Nanobody variants against a Rhodococcus PE-PPE domain-containing protein

The target is a PE-PPE domain-containing protein from Rhodococcus.

Target sequence: MRIVGFSQGAAVAGDVLADLAHASDRPADLSGLLIADARTSGTGAEVVVPAALPGISPSGARAGFGDVPVATLCAAGDAVCDMVDPLSDPTGAAGRIEGYCALRQHYSTPVVDGVPFVDAMVALVEHPRTTEVRIVP

Starting nanobody, numbered sequentially along the chain: EVQLVESGGGLVQPGRSLTLSCAASGSTSFALYLGWYRQAPGKQRELVAAIVFTRIIYADSVKGRFTISRDNAKNSIYLQMNSLRPEDTALYYCARADINDDITMYWGQGTQVTVSS

Computed backbone of the complex, before any changes:
């Protein structure tokens, strides 16, 4: 079973992957590919934004995926998966939010700098492994 | 759907002051980002001032002259513009982004500020 998610779908797919990885009846050959996941360890917006004000309830980091191979792909500076703590770096956070829509087009085009995005996705679907890929937009 | 409405623009002489207001409606989530932008004819839109979570940033060109503030009870933000210069002439927009799985930037329609003798 291969589970692939992008953006909001990555948040859902990642939560499902984490649950299945720890289930007593876990599917055979379980693997995942998460693109622009808000719960990316260390950098996801749901991980780094503080729960300091009413109405803000970040989900936080997930429990790990165990030995399930899960690849994560994130464009550098993506406000969803590569956010910074706005208390310590408000300029960095603002820049990511401002550039969000333009940066998201790079996930869908063949001109993504550094690594052809389509080729990276195909390789990780065909050969699942635990890795974190930062795509230079 | 969140709607943003700017007001307070107008024609003023150099050295004078204006206060811009932006009222939000239709939102129940906390705003991660609240900003004022401006666009002069033939130029790209630029950030003027922003509230990011609890922190405030200003463009260098307005620092010390402009002040951004918020009133959570009125679901509004303000831009106090002092010592206005002709180069501050632009269409001023407010912008808002909420914390959620898909950060959505909402924009107002803009209010014109013209600084001229």
């Amino acid at each position: 079973m291969r589970i692939v998610g992008f953006s909001q779908g990555a948040a859902v797919a990642g939560d499902v992957l984490a649950d299945l990885a720890h289930a007593s009846d876990r599917p055979a050959d379980l693997s995942g590919l998460l693109i622009a996941d808000a719960r990316t360890s260390g950098t996801g917006a749901e991980v780094v934004v503080p729960a300091a004000l009413p109405g803000i309830s970040p989900s936080g980091a997930r429990a790990g995926f165990g030995d399930v191979p899960v690849a994560t792909l994130c464009a550098a500076g993506d406000a969803v998966c590569d956010m910074v703590d706005p208390l310590s770096d408000p300029t960095g956070a603002a820049g990511r939010i401002e550039g969000y829509c333009a940066l998201r087009q790079h996930y869908s085009t063949p001109v993504v700098d550094g690594v052809p995005f389509v080729d990276a996705m195909v390789a990780l679907v065909e050969h699942p492994r635990t890795t974190e890929v930062r795509i230079v937009p | 759907e969140v709607q943003l409405v700017e007001s307070g623009g107008g024609l003023v002489q150099p050295g004078r002051s204006l206060t811009l207001s932006c009222a939000a409606s239709g939102s129940t989530s906390f705003a991660l980002y609240l900003g004022w932008y401006r666009q002069a004819p033939g130029k790209q839109r630029e950030l003027v001032a922003a509230i990011v979570f609890t922190r405030i940033i200003y463009a260098d060109s307005v620092k010390g002259r402009f002040t951004i503030s918020r009133d959570n009870a009125k679901n509004s933000i303000y831009l106090q513009m002092n010592s206005l210069r002709p180069e501050d002439t632009a269409l001023y927009y407010c912008a808002r982004a909420d914390i959620n799985d898909d950060i959505t930037m909402y924009w107002g329609q803009g209010t014109q500020v013209t600084v001229s003798s």

All structures and changes in binding here are computed predictions, and none is confirmed by measurement.

Problem 1. Is the binder's Phe53Leu/Ile103Thr variant worth pursuing for binding?

Solution. No, it is predicted to bind worse than the start, which remains the working design. Phe53 in CDR2 rests against target Pro50, Ala52, Leu53, Ile56, Pro86 and Leu87, and Ile103 in CDR3 against target Ala79, Ile97 and Tyr100. The variant cannot be placed reliably, and this round does not separate the two replacements.

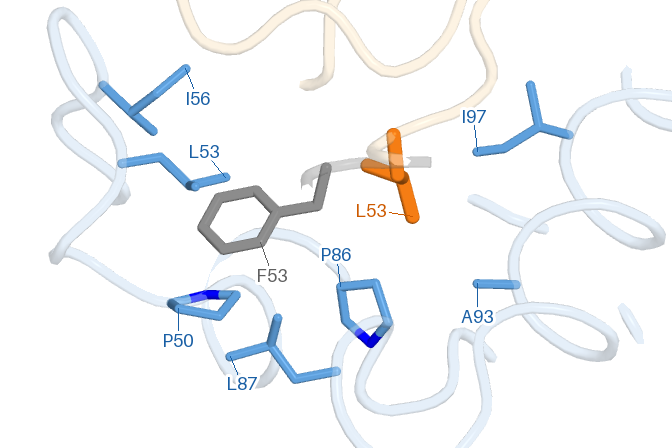
Phe53Leu, with the old side chain gray, the new one orange, and target residues including Pro50, Leu53 and Leu87 blue. The close-ups each come from a single predicted structure, whose polar contacts are dashed; some don't hold up in repeat predictions, and the text doesn't count them.

Problem 2. Compared with the working design, does Arg55Ile improve binding?

Solution. No, predicted binding declines. Arg55 in CDR2 hydrogen-bonds to the backbone of target Leu87 and lies against Leu87 and Pro90. An isoleucine side chain cannot donate that bond, a plausible cost, though its placement is uncertain.

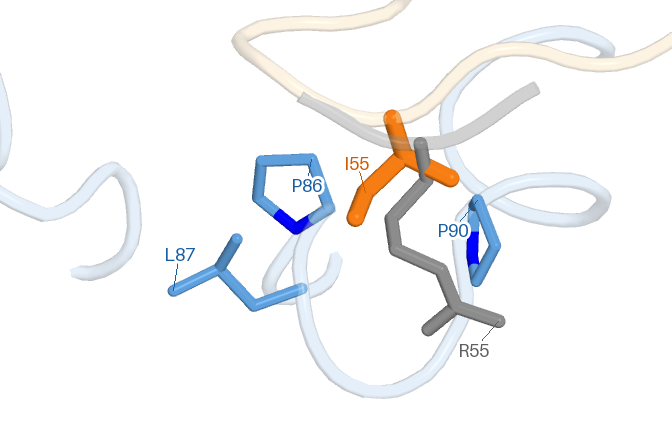
Arg55Ile beside target Pro86, Leu87 and Pro90.

Problem 3. True or false: Tyr33Lys/Arg55Tyr would outperform the working design in binding.

Solution. False, it is expected to underperform. Tyr33 in CDR1 touches target Ala94 and Ile97 and hydrogen-bonds to Glu98. Both its ring and the arginine are removed, and no dependable structure results, so neither replacement can be blamed alone.

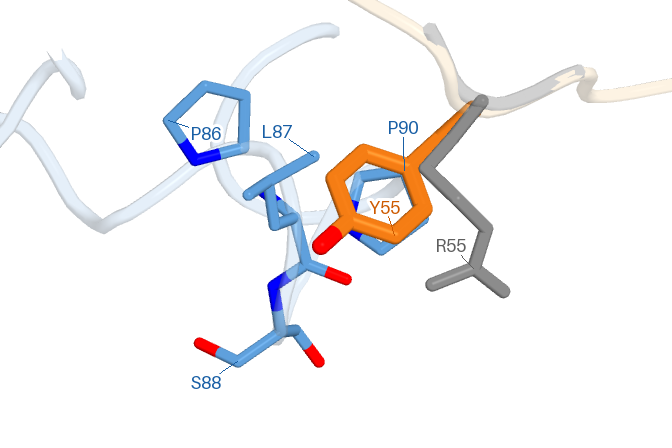
Arg55Tyr, overlaid on the earlier design's pose, near target Leu87, Ser88 and Pro90.

Problem 4. Relative to the working design, is Val52Pro a tighter or a looser binder?

Solution. Looser, by prediction. Val52 in CDR2 contacts target Ala94. Proline restricts the backbone and lacks an amide hydrogen, so it may distort the loop, but the model is too uncertain to show this.

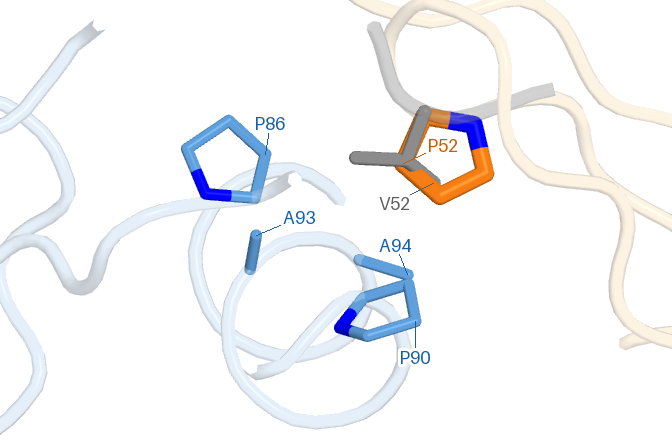
Val52Pro with target Pro90, Ala93 and Ala94.

Problem 5. Is Arg55Leu worth pursuing for binding?

Solution. No, its computed binding is worse. Leucine could offer a nonpolar surface to target Leu87 and Pro90, but not arginine's bond to the backbone. With no reliable placement, that explanation is an inference.

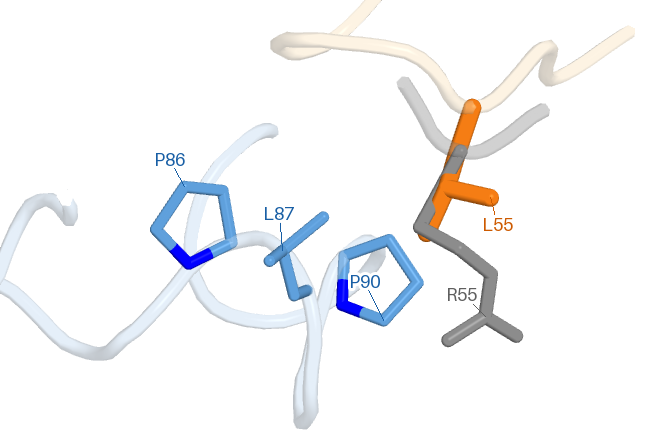
Arg55Leu near target Pro86, Leu87 and Pro90.

Problem 6. Does Arg55Phe improve binding over the working design?

Solution. No, modelled binding declines, and the geometry is unresolved. Phenylalanine's rigid ring has no donor for the target's Leu87 backbone, which again suggests that nonpolar bulk is not enough.

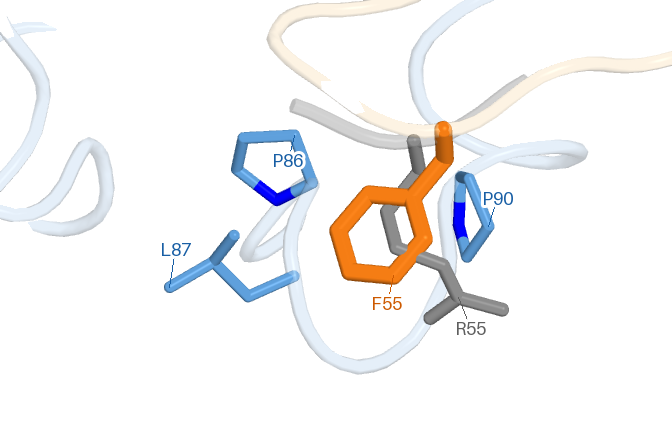
Arg55Phe with target Pro86, Leu87 and Pro90.

Problem 7. True or false: Arg55Tyr alone would outperform the working design.

Solution. False, it is predicted to underperform, even with binder Tyr33 intact. Tyrosine can donate a hydrogen bond, but may lack the flexibility to reach the backbone of target Leu87 as arginine does. No trustworthy structure settles this, and the start is still the working design.

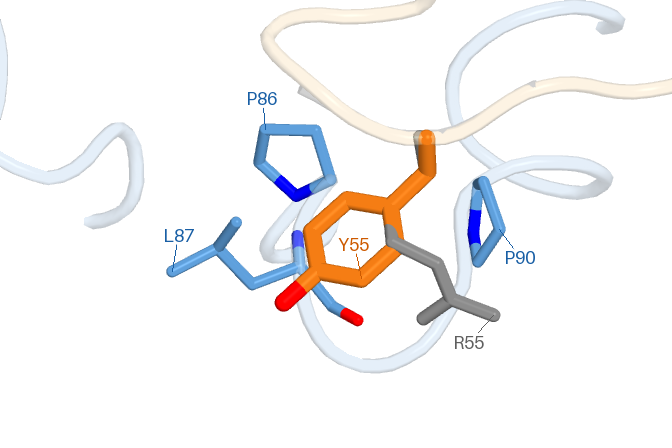
Arg55Tyr, superimposed on the earlier design's pose, beside target Pro86, Leu87 and Pro90.

Problem 8. Is Ile103Met a tighter or a looser binder than the working design?

Solution. Tighter, in the prediction. Methionine keeps isoleucine's contacts with target Ala79 and Tyr100 and trades Ile97 for Val80. Its longer, unbranched chain may fit this nonpolar patch more easily. Elsewhere, binder Leu32 reaches target Val49 and binder Asp102 bonds to target Ser7, while binder Ile57 and Asp101 lose contact with target Thr91 and Gln8, respectively. Ile103Met enters the working design.

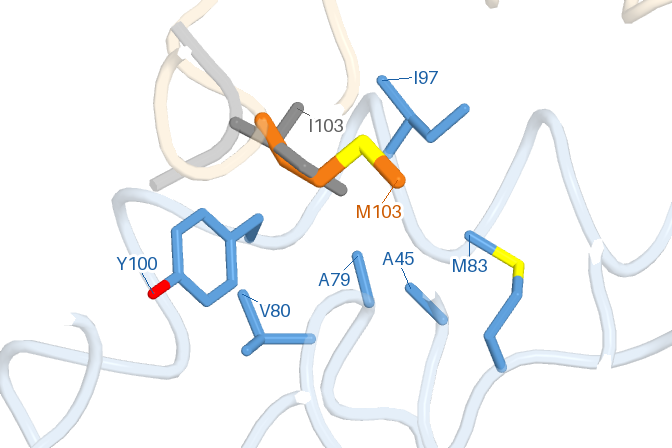
Ile103Met among target Ala79, Val80, Ile97 and Tyr100.

Problem 9. Is Asp102Thr worth pursuing for binding?

Solution. No, it is predicted to bind far worse. Asp102 in CDR3 hydrogen-bonds to target Ser7, touches Gln8 and forms a salt bridge with Arg104. Threonine is neutral and branches close to the backbone, so shape may matter as well as charge at this polar site. The variant has no reliable model, and Asp102 stays.

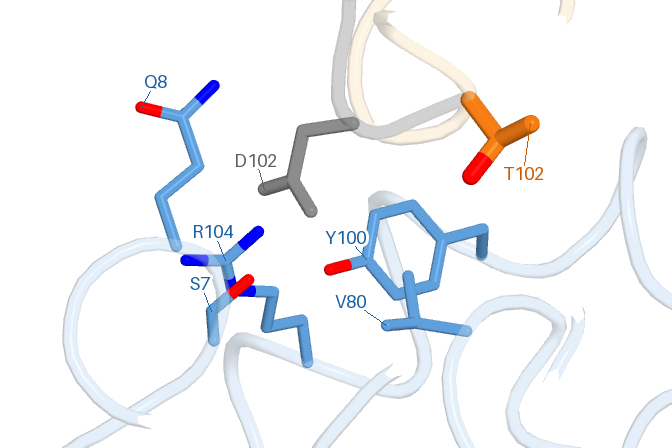
Asp102Thr, laid onto the earlier design's pose, with target Ser7, Gln8 and Arg104.

Problem 10. Compared with the working design, does Ile99Lys improve binding?

Solution. No, predicted binding declines sharply. Ile99 in CDR3 sits against target Ala45, Glu46 and Val49. Although lysine might pair with the glutamate, burying its charge on this partly nonpolar surface probably costs more. Its position is uncertain, and the replacement is dropped.

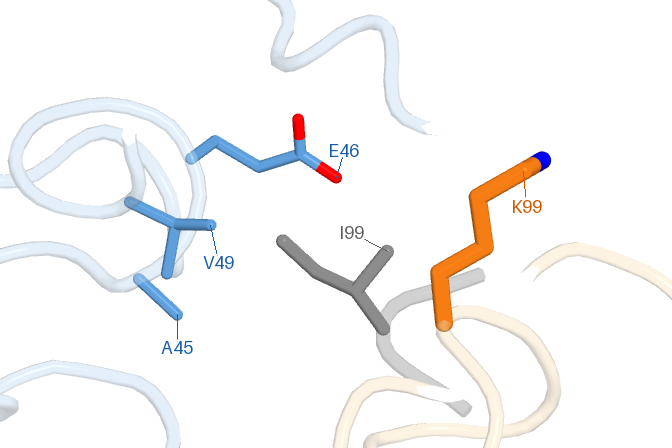
Ile99Lys, overlaid on the earlier design's pose, near target Ala45, Glu46 and Val49.

Problem 11. True or false: Phe30Gly/Ile99Tyr would outperform the working design.

Solution. True, it is expected to outperform it. Phe30 in CDR1 covers target Leu53, Gly55 and Ile56, whereas glycine only grazes that loop. Tyr99 keeps contact with target Glu46 and Val49, extends to Ile56 and Pro58, and hydrogen-bonds to Glu46. Binder Asn100 gains a bond to the backbone of target Gly55, and binder Leu32 leaves target Val49. Removing one ring may make room for the other near target Ile56, but neither replacement is tested alone. Both are carried forward.

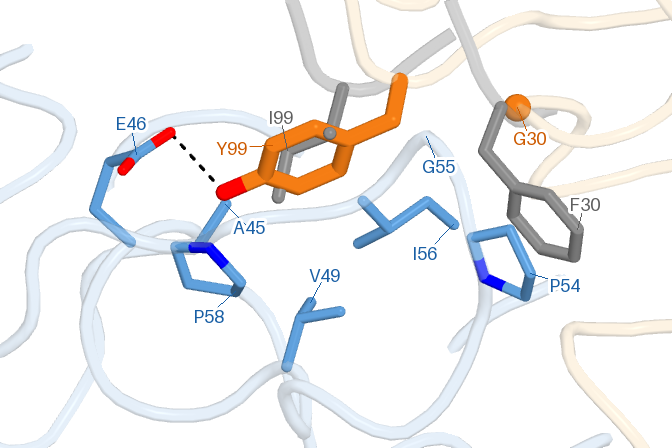
Phe30Gly/Ile99Tyr with target Glu46, Val49, Gly55, Ile56 and Pro58.

Problem 12. Relative to the working design, is Phe53Leu a tighter or a looser binder?

Solution. Tighter, as computed. The leucine retains target Pro50, Ala52, Leu53, Pro86 and Leu87 while giving up Val49 and Ile56, and binder Met103 picks up contact with target Tyr100. A smaller nonpolar side chain may sit more comfortably here, though the contacts do not clearly explain the gain. The loss in round 1 could therefore reflect Ile103Thr or the different surrounding sequence. Phe53Leu joins the working design.

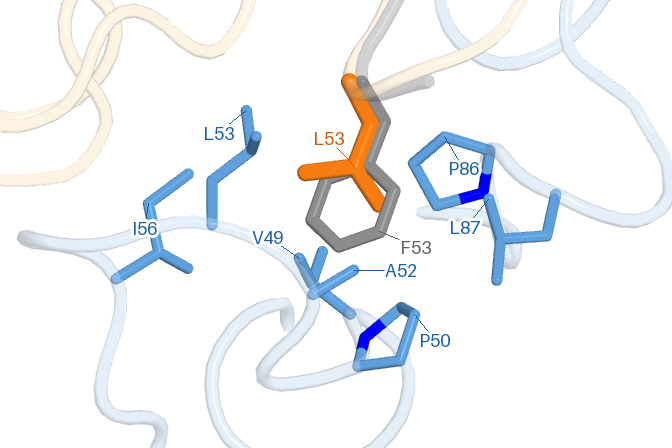
Phe53Leu among target Pro50, Ala52, Leu53, Pro86 and Leu87.

Problem 13. Is Thr54Ala worth pursuing for binding?

Solution. No, it is modelled to bind worse. Thr54 in CDR2 leans on target Leu53, while alanine merely brushes target Leu87. Alanine is probably too short to cover that nonpolar side chain, and threonine is kept.

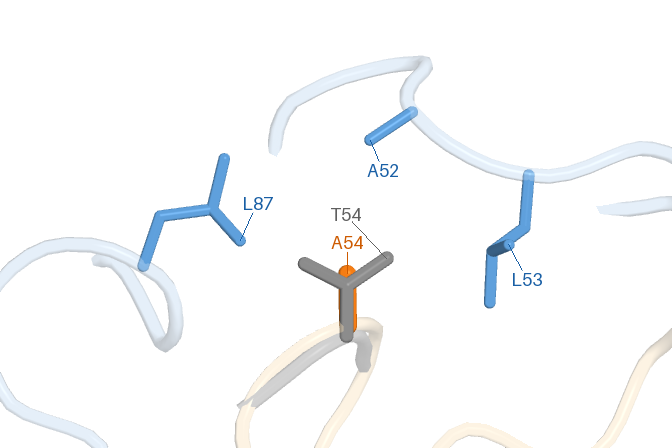
Thr54Ala beside target Ala52, Leu53 and Leu87.

Problem 14. Does Leu32Ile improve binding over the working design?

Solution. No, predicted binding is on a par. Leu32 in CDR1 contacts target Ile97, and isoleucine adds Val49 and Ile56. Either isomer seems to suit this hydrophobic surface, and the extra contacts bring no clear benefit. Leu32 stays.

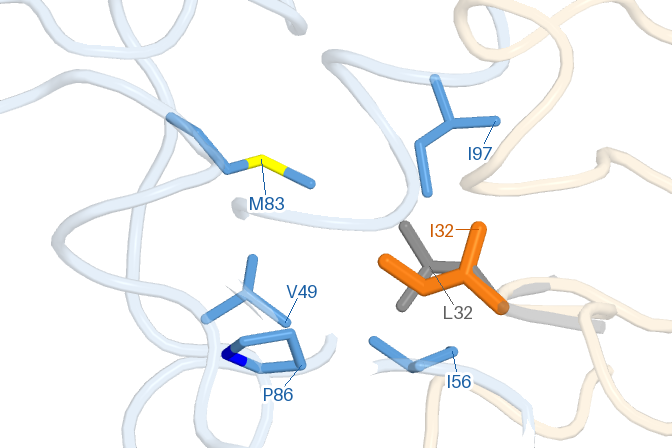
Leu32Ile with target Val49, Ile56 and Ile97.

Problem 15. True or false: Ala31Val/Asp102Ser would outperform the working design.

Solution. False, the two are predicted to tie. Binder position 31 in CDR1 only skims target Leu53 and Ile56 with either side chain. Ser102 bonds to target Gln8 in place of aspartate's links to Ser7 and Arg104, and binder Met103 loses target Tyr100. New hydrogen bonds may compensate: binder Ser29 reaches the backbone of target Pro54 and Gly55, and the backbone of binder Gly30 reaches that of Pro54. The salt bridge thus appears dispensable in this setting. Neither replacement is kept.

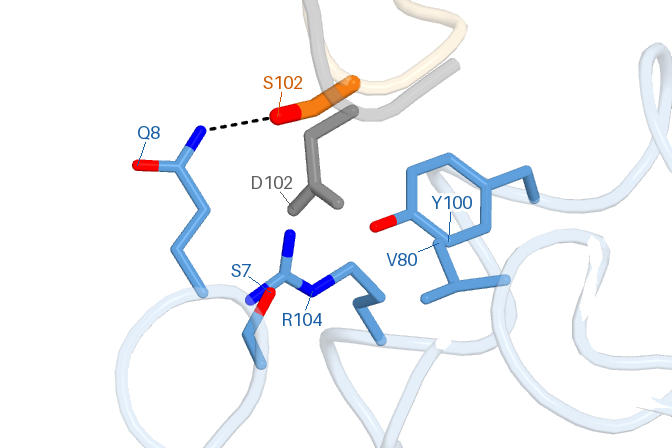
Asp102Ser near target Ser7, Gln8 and Arg104.

Problem 16. Is Met105Lys a tighter or a looser binder than the working design?

Solution. Looser, by prediction. Met105 in CDR3 lies against target Ile97 and Glu98, and lysine hardly meets either, despite the glutamate's opposite charge. The lost packing seems to outweigh a new contact between binder Leu32 and target Ile56 and a bond from the binder's Asp102 backbone to target Tyr100. Met105 stays.

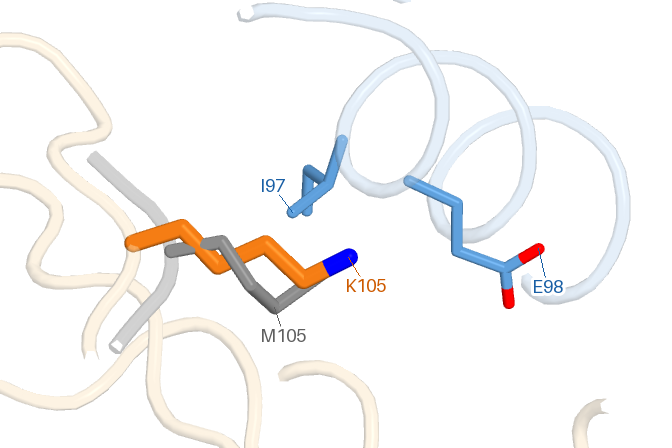
Met105Lys beside target Ile97 and Glu98.

Problem 17. Is Tyr99Trp worth pursuing for binding?

Solution. Not for binding, which is predicted to be about unchanged. Tyr99 hydrogen-bonds to target Glu46 and the Ala45 backbone. Tryptophan loses those bonds but covers Ala45 along with Glu46, Val49, Ile56 and Pro58, while binder Leu32 and Val52 gain target Ile56 and Pro86, respectively. Broader packing may offset the missing bonds. Tyr99 is retained.

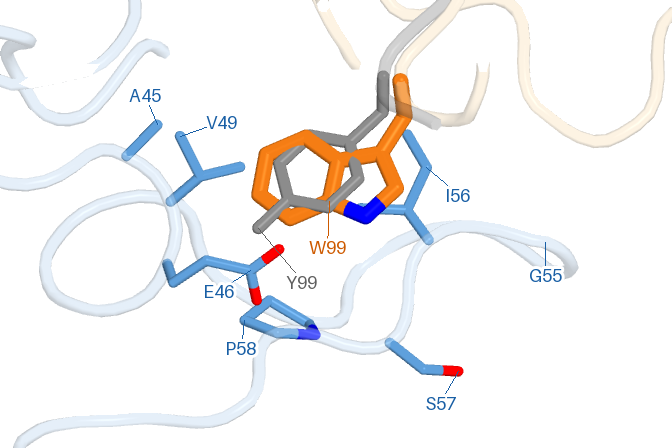
Tyr99Trp among target Ala45, Glu46, Val49, Ile56 and Pro58.

The best design of the series carries Phe30Gly/Phe53Leu/Ile99Tyr/Ile103Met. It is predicted to bind far better than the start, and its interface is modelled with confidence.

Final sequence: EVQLVESGGGLVQPGRSLTLSCAASGSTSGALYLGWYRQAPGKQRELVAAIVLTRIIYADSVKGRFTISRDNAKNSIYLQMNSLRPEDTALYYCARADYNDDMTMYWGQGTQVTVSS

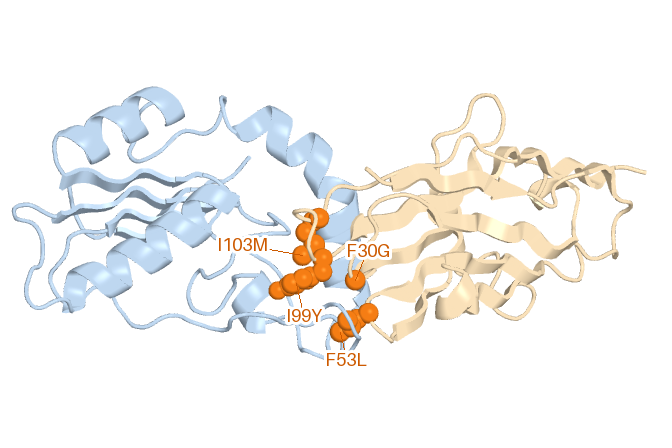
The whole final complex, with the target pale blue, the binder pale orange and the side chains that differ from the start as orange spheres.

Against this target, the predictions favor well-fitted nonpolar packing supported by hydrogen bonds. In CDR3, they favor methionine at 103 against target Ala79 and Tyr100, and at 105 against target Ile97 and Glu98. With glycine at binder position 30, either tyrosine or tryptophan at 99 suits the surface around target Glu46 and Ile56. Binder Asp102 pairs with target Ser7 and Arg104, although serine ties when accompanied by Ala31Val.

In CDR2, the predictions favor leucine at 53 in the final setting, threonine over alanine at 54, and arginine at 55 to bond with the backbone of target Leu87. Binder position 32 accepts leucine or isoleucine against target Ile97. Binder Tyr33 and framework Tyr37 both bond to target Glu98, though neither is varied alone. The predictions argue against lysine at 99 or 105, threonine at 102, proline at 52, and aliphatic or aromatic substitutes for Arg55.